# Fitting a nanobody to the helical face of a GNAT acetyltransferase

A helical surface that mixes aromatic rings with arginines poses an awkward chemical problem. Rings are best sheltered from water, while the charges beside them must stay solvated or find polar partners. The target here, a GNAT family acetyltransferase from Burkholderiaceae, presented such a surface to a nanobody.

Target sequence: MIELEKLDVHHVLAVGAKLQAAQQLTVHAIDENYARMLIANKGVAWAVVEDGETIACGGIAEAWAQRAIAWSMITPRAFRYFRQLHRLVKRVLDESLWARIEIDVRADHVAGCRWADHLGFVVEGVRRKYTPDGADMILYARVK

Starting nanobody: EVQLVESGGGLVQAGGSLRLSCVASGIKLDDFPNAWYRQPPGNERDWVATIAFGETAYADSVKGRFTVSRDNAKNTLYLQMNSLEPEDTATYYCWDDDREIWGQGTLVTVSS

Predicted complex (target, then binder):
Amino acid sequence: MIELEKLDVHHVLAVGAKLQAAQQLTVHAIDENYARMLIANKGVAWAVVEDGETIACGGIAEAWAQRAIAWSMITPRAFRYFRQLHRLVKRVLDESLWARIEIDVRADHVAGCRWADHLGFVVEGVRRKYTPDGADMILYARVK
Amino acid sequence: EVQLVESGGGLVQAGGSLRLSCVASGIKLDDFPNAWYRQPPGNERDWVATIAFGETAYADSVKGRFTVSRDNAKNTLYLQMNSLEPEDTATYYCWDDDREIWGQGTLVTVSS
């Protein structure tokens, strides 16, 4: 059984530790300062919790009026609940008031790219050699 | 009626290989997650492997030895198990996340 909780610093740090232990590449170090920045963003954010364990985090951070940036941090354990997670995320996106929501996805992250497509995001471009490790990022947007 | 039917289990010596199949009927397998779980005798079901959106993930205990795959044209999920160990002895179940359903299981016994 999974539950949604309002995002807090401990959720971000718990997921970050699990991603670090899994040696997943991130653009940002997942530390307390980064976690507090995610919490402070205008918009919405949640943690996904399974039996007291944080297995995913995500949110939509307003960049300016009508434009927002969505983000997620998903551990392998969250795949056990992924269709439920997908339905919840899609409902949040559908019900949001922002005219434009963007995401950036590593081009080599096949699952992320396919999920973006299932959520209704459309490719708008490629940020070539964007990450510190030289990976391309695909810019997706969902526009109303 | 939606069903998942596992097959391919049996008795095998340590170091051997088996390939499990899970045929779905009443549903079409897609990009969304399908998984293998196993239940060792007298224990709870443990996650083994997941395939979703063209990517795979494995439990640490099977990483490098097991491979999950899916053939959507045959509506079948597979688990290739190599370098089997006695600790891999379990009933293996396939699972579909959308319907939250399980197969009946197929027994794998690995002798030392």
């Amino acid at each position: 059984m999974i539950e949604l909780e309002k995002l807090d610093v401990h959720h971000v740090l718990a997921v970050g530790a699990k991603l670090q232990a899994a040696q997943q590449l991130t653009v940002h170090a997942i530390d307390e300062n980064y976690a507090r920045m995610l919490i402070a963003n205008k918009g919405v954010a949640w943690a996904v919790v399974e039996d007291g364990e944080t297995i995913a985090c995500g949110g939509i951070a307003e960049a300016w009026a009508q434009r927002a940036i969505a983000w997620s941090m998903i551990t392998p354990r969250a795949f056990r609940y992924f269709r439920q997670l997908h339905r919840l995320v899609k409902r949040v996106l559908d019900e949001s008031l922002w005219a434009r929501i963007e995401i950036d996805v590593r081009a080599d992250h096949v699952a992320g790219c396919r999920w973006a497509d299932h959520l209704g995001f459309v490719v708008e471009g490629v940020r070539r050699k964007y990450t510190p490790d030289g990976a391309d990022m695909i810019l997706y947007a969902r526009v109303k | 009626e939606v069903q998942l039917v596992e097959s391919g289990g049996g008795l095998v010596q340590a170091g051997g290989s088996l390939r499990l199949s899970c045929v779905a009927s009443g549903i079409k397998l897609d990009d969304f997650p399908n998984a293998w779980y196993r239940q060792p005798p007298g224990n709870e079901r443990d996650w083994v492997a997941t395939i979703a959106f063209g990517e795979t993930a494995y439990a640490d205990s099977v990483k490098g030895r097991f491979t999950v795959s899916r053939d959507n044209a045959k509506n079948t999920l597979y688990l290739q198990m190599n370098s089997l160990e006695p600790e891999d002895t379990a009933t293996y179940y396939c699972w579909d996340d959308d319907r939250e359903i399980w197969g009946q299981g197929t027994l794998v016994t690995v002798s030392s």

All structures and changes in binding were computed, and none was measured. Residues are numbered sequentially along each chain, without an antibody numbering scheme. Each variant was built on the running best and compared with it. At first this was the starting nanobody, which had no reliable modelled pose on the target.

## The binder's three loops

A57G, in CDR2, seemed to hurt predicted binding. The swap removed a methyl group and gave the backbone more freedom, but neither version settled on the target, so there were no contacts to explain the decline.

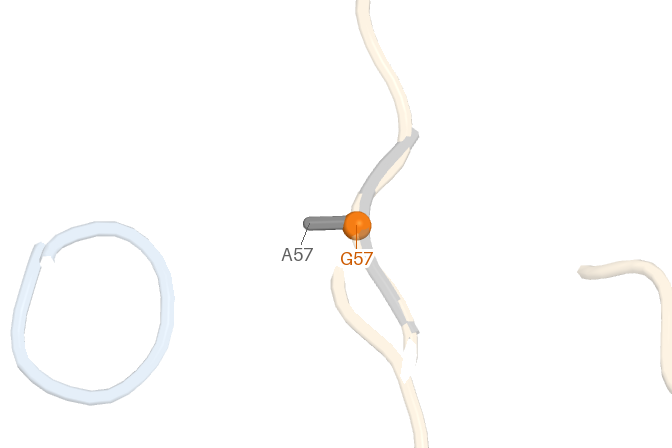
A57G, with the old binder laid onto the new pose and no target residue near enough to draw; close-ups show old side chains in gray, new ones in orange and target residues in blue. The close-ups each come from a single predicted structure, whose polar contacts are dashed; the description keeps to bonds found in a majority of the models.

The variant combining D30N in CDR1, F53I in CDR2 and D98P in CDR3 had lower predicted affinity than the running best. It gave up two negative charges and an aromatic ring and constrained the CDR3 backbone. The pose remained uncertain, and no single swap could be blamed.

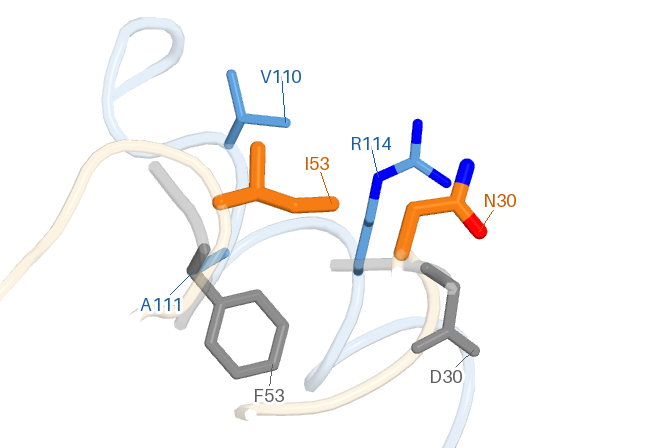
F53I and D30N with target Val110, Ala111 and Arg114, the old binder laid onto the new pose.

The model suggested that D30Q, A52L and D97Q, one in each loop, left affinity lower than before. Two aspartates became longer, neutral amides and an alanine became bulkier. Again there was no dependable interface to interpret, and the starting nanobody stayed in place.

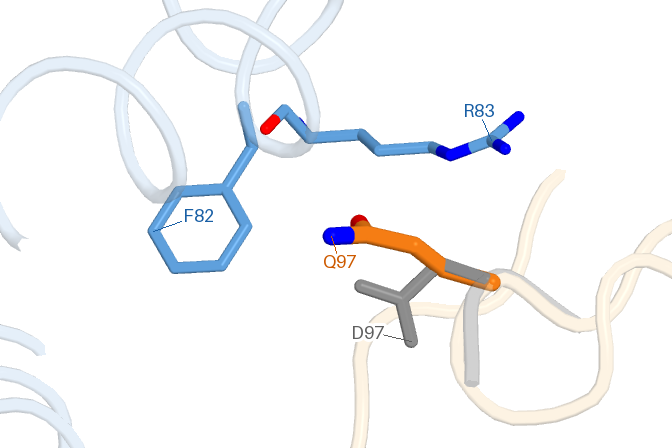
D97Q with target Phe82 and Arg83, the old binder laid onto the new pose.

## Around the target's Phe79 and Phe82

With F32Y in CDR1 and A52V in CDR2, the binder was predicted to hold the target more avidly. A defined pose emerged, in which the binder's Val52 lay against the target's Phe79 and Phe82, while Tyr32 made no consistent contact. Valine's two methyl groups plausibly covered those rings better than alanine could, although the swaps were not tested separately. This pair became the running best.

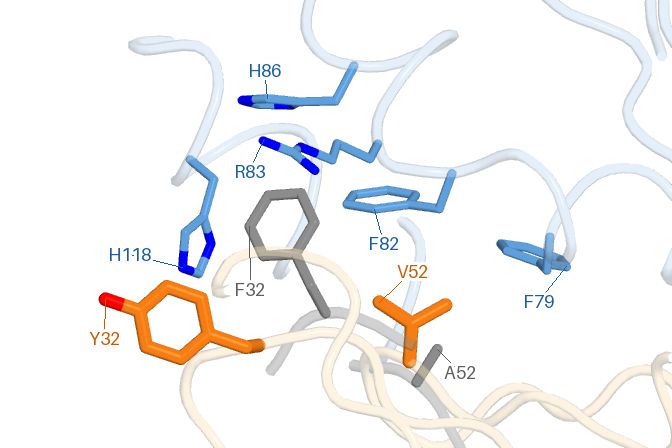
F32Y and A52V with target Phe79, Phe82, Arg83, His86 and His118.

A57I and A59W, both in CDR2, left the nanobody a much weaker predicted binder. Its Ala57 had grazed the target's Pro76, Arg77, Phe79 and Arg80, and its Ala59 had just reached Arg77. With the larger side chains, the model could no longer place the binder. There may have been little room for bulk at this edge, and both alanines stayed.

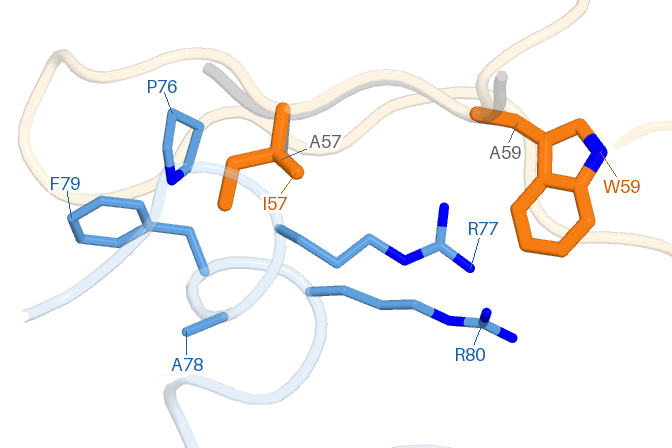
A57I and A59W with target Pro76, Arg77, Ala78, Phe79 and Arg80, the variant laid onto the earlier design's pose.

P33A in CDR1, A57G in CDR2 and E100Q in CDR3 together seemed to help predicted binding greatly. The binder's Ala33 rested on the target's Phe82 as the proline had, and Gly57 brushed only Pro76 and Phe79. Gln100 still lay along the target's Arg83, though without the glutamate's salt bridge.

Contacts also shifted elsewhere. The binder's Tyr32 gained the target's His118, Thr50 moved from Arg80 to Phe79, and Glu55 lost a hydrogen bond to His109. The binder's Asp97 had used its own backbone to hydrogen-bond to Arg83, and now bonded to that arginine's backbone instead. I read this as a reseating of the loops that no single swap can claim. Notably, A57G had been unfavorable alone in the starting nanobody, so its value may depend on context. All three swaps were carried forward.

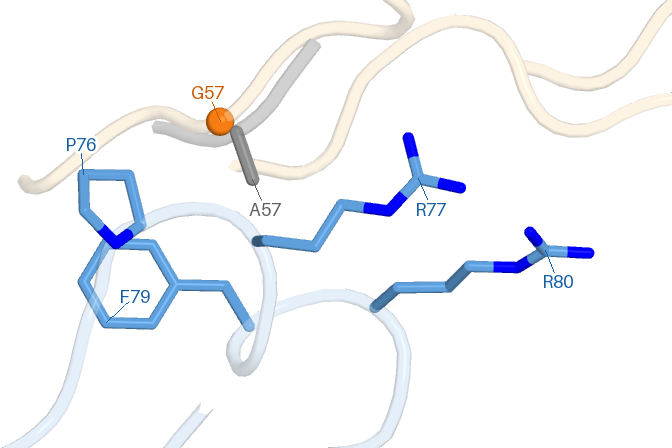
A57G with target Pro76, Arg77, Phe79 and Arg80.

## CDR2 and CDR3 against the helices

The variant with E55L in CDR2 and D97P in CDR3 had far lower predicted affinity than the running best. The binder's Glu55 had leaned on the target's Phe79 and Ala111, while Asp97 had lain against Arg83 and bonded to its backbone. Afterwards no credible pose remained. Proline cannot offer a polar side chain, which may explain the loss, but leucine's share is unknown.

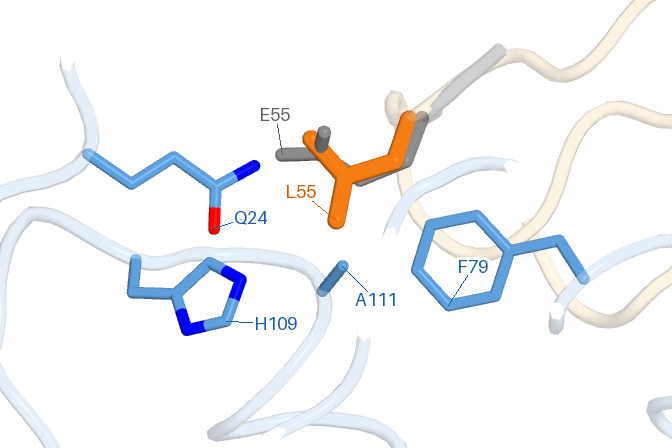
E55L with target Gln24, Phe79, His109 and Ala111.

The model suggested that D97N alone left affinity far lower than before. Asparagine is almost the same size as aspartate, yet the pose dissolved, and with it the CDR3 contacts to the target's Arg83. The carboxylate itself therefore appeared to matter, perhaps as a better acceptor for a backbone NH and a countercharge in an arginine-rich neighborhood.

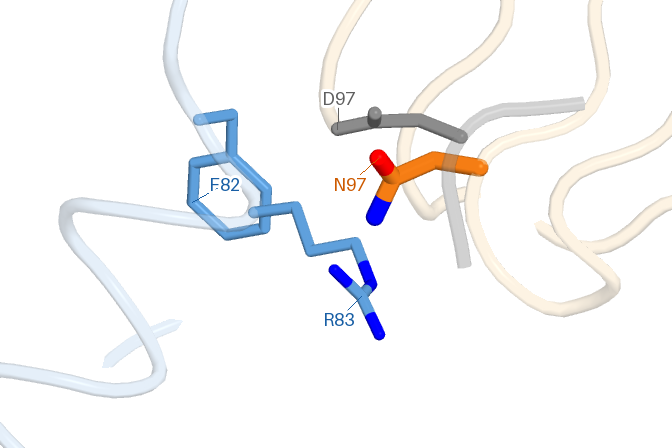
D97N with target Phe82 and Arg83, the variant laid onto the earlier design's pose.

With F53V in CDR2, the binder was expected to grip the target much less avidly. Its Phe53 had nestled among the target's Phe82, Ala111, Arg114, Trp115 and His118, bridging two helical segments. The valine version had no trustworthy pose. Hydrophobicity alone was apparently insufficient, probably because a short, branched side chain cannot fill the space of a flat ring.

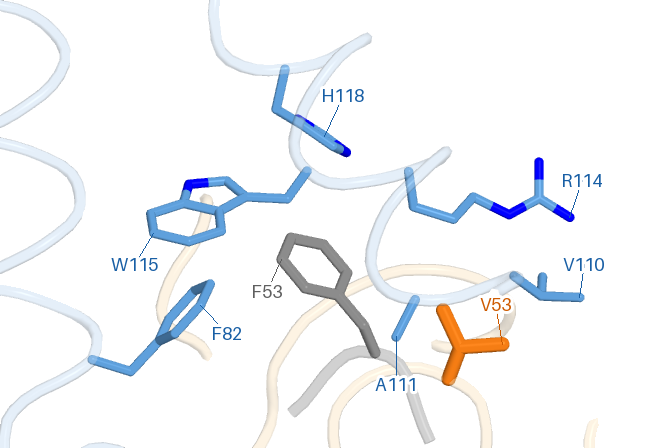
F53V with target Phe82, Val110, Ala111, Arg114, Trp115 and His118.

## The margins of the aromatic patch

D31N in CDR1 left the nanobody a weaker predicted binder. Its Asp31 had formed a salt bridge with the target's Arg114, whereas Asn31 only skimmed His118. The binder's Tyr32 picked up a contact with His86, but this apparently did not repay the lost charge pair. The pose survived, and the aspartate was retained.

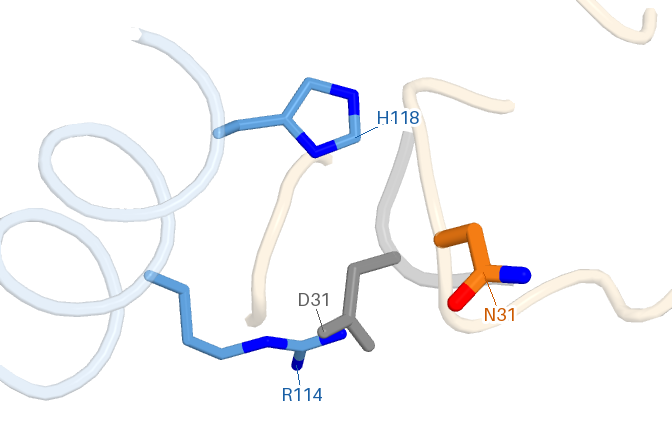
D31N with target Arg114 and His118.

E55A in CDR2 seemed to help predicted binding. The binder's Glu55 had touched the target's Phe79 and Ala111, and alanine kept only Phe79. Since its hydrogen bond to His109 had already gone, the glutamate was probably paying to hold an unpaired charge beside nonpolar surface. Relieving that cost would explain a gain despite less contact. This variant became the running best.

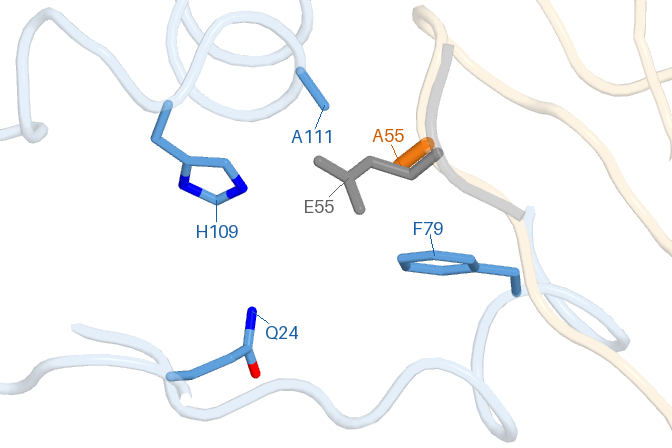
E55A with target Gln24, Phe79, His109 and Ala111.

The variant carrying Y32L in CDR1 with T50V and T56F in CDR2 had far lower predicted affinity than the running best. The binder's residue 32 left the target's His118 for Arg83 and His86. Val50 kept threonine's contact with Phe79, and Phe56 only grazed that ring, losing the threonine's light touch on Pro76.

The target's Arg83 changed partners. It gained a salt bridge to the binder's Asp30, plus packing and a backbone hydrogen bond from Ala33, but lost the Asp97 hydrogen bond and the Gln100 contact. The binder's framework Trp47 also came off Arg77. The new CDR1 contacts seemingly could not replace those from CDR3 and the framework, though which swap drove the shift is unclear.

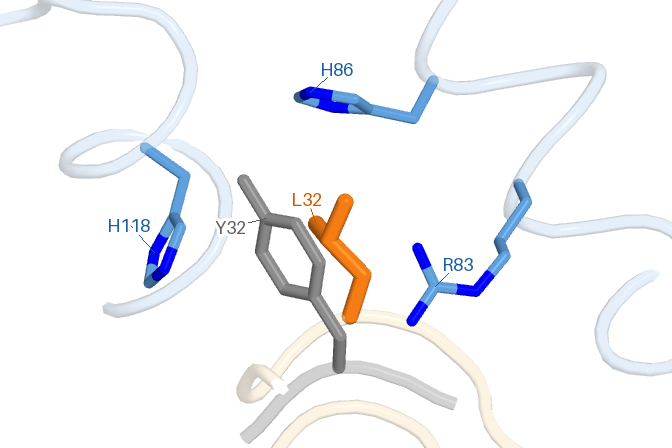
Y32L with target Arg83, His86 and His118.

## The center of the interface

The model suggested that F53Y in CDR2 with D97W in CDR3 left affinity far lower than before. The binder's Phe53 had occupied its hollow beside the target's Trp115, and Asp97 had bonded to the backbone of Arg83, but the variant found no convincing pose. Losing the carboxylate could have been enough, given D97N, so the tyrosine hydroxyl cannot be judged separately.

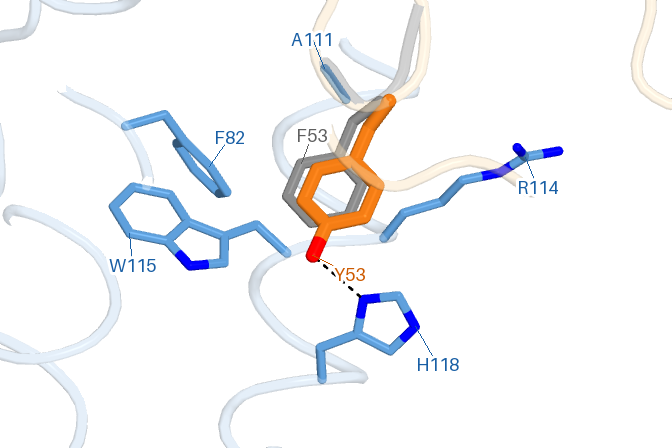
F53Y with target Phe82, Ala111, Arg114, Trp115 and His118.

With T50D and V52T in CDR2, the binder was predicted to hold the target much less avidly. Its Thr50 and Val52 had both covered the target's Phe79, with Val52 also reaching Phe82. The swaps brought a charge and a hydroxyl to these rings, and the pose became indeterminate. The likely cost was burying polar groups without partners, though it cannot be divided between them.

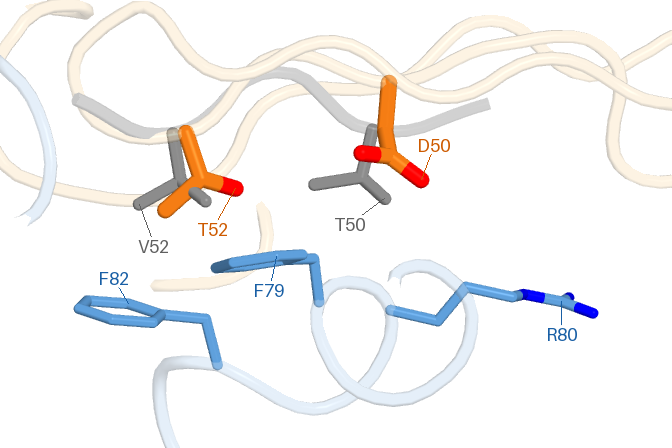
V52T and T50D with target Phe79, Arg80 and Phe82.

F53K in CDR2 left the nanobody a far weaker predicted binder, with no reliable pose. A flexible, positive side chain replaced the ring that had met the target's Phe82, Ala111, Arg114, Trp115 and His118. As with valine, the ring's packing was presumably lost, and repulsion from Arg114 may have added to the penalty.

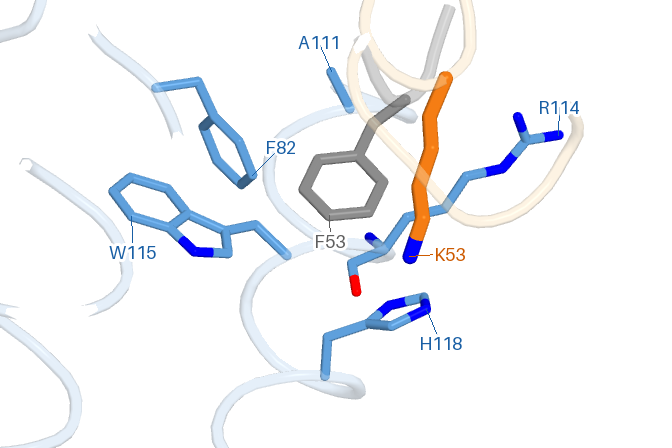
F53K with target Phe82, Ala111, Arg114, Trp115 and His118, the variant laid onto the earlier design's pose.

## What this target wants

The best design overall carried F32Y, P33A, A52V, E55A, A57G and E100Q. It had a confidently modelled interface and was predicted to bind far better than the starting nanobody.

Final nanobody: EVQLVESGGGLVQAGGSLRLSCVASGIKLDDYANAWYRQPPGNERDWVATIVFGATGYADSVKGRFTVSRDNAKNTLYLQMNSLEPEDTATYYCWDDDRQIWGQGTLVTVSS

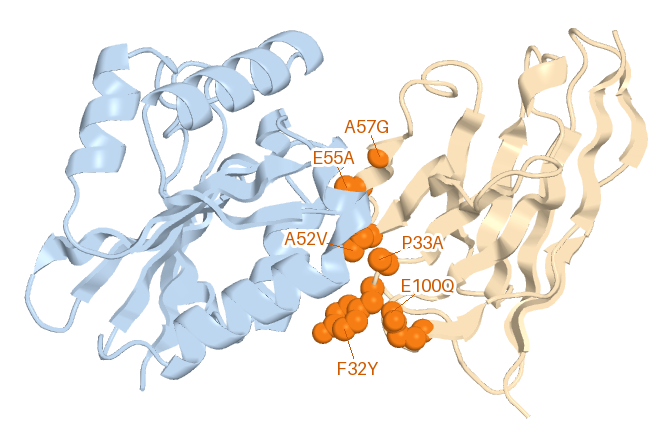
The whole final complex, with the target in pale blue, the binder in pale orange and side chains that differ from the start as orange spheres.

The predictions favor a nonpolar center built around the binder's Phe53, seated among the target's Phe82, Ala111, Arg114, Trp115 and His118. Compact side chains cover the neighboring rings: the binder's Val52 on Phe79 and Phe82, Ala33 on Phe82, and Thr50 and Ala55 on Phe79.

They also favor two well-placed carboxylates on the binder, Asp97 at the backbone of the target's Arg83 and Asp31 paired with Arg114. The binder's Tyr32 on His118, Gln100 on Arg83 and framework Trp47 on Arg77 and Arg80 complete the rim, although their individual contributions were not isolated.

The predictions argue against replacing the ring at binder position 53 with a small or charged side chain, neutralizing Asp31 or Asp97, or leaving an unpaired charge beside the target's Phe79. Less certainly, because those swaps came in pairs, they also disfavor added polarity at binder positions 50 and 52 and bulk at 57 and 59.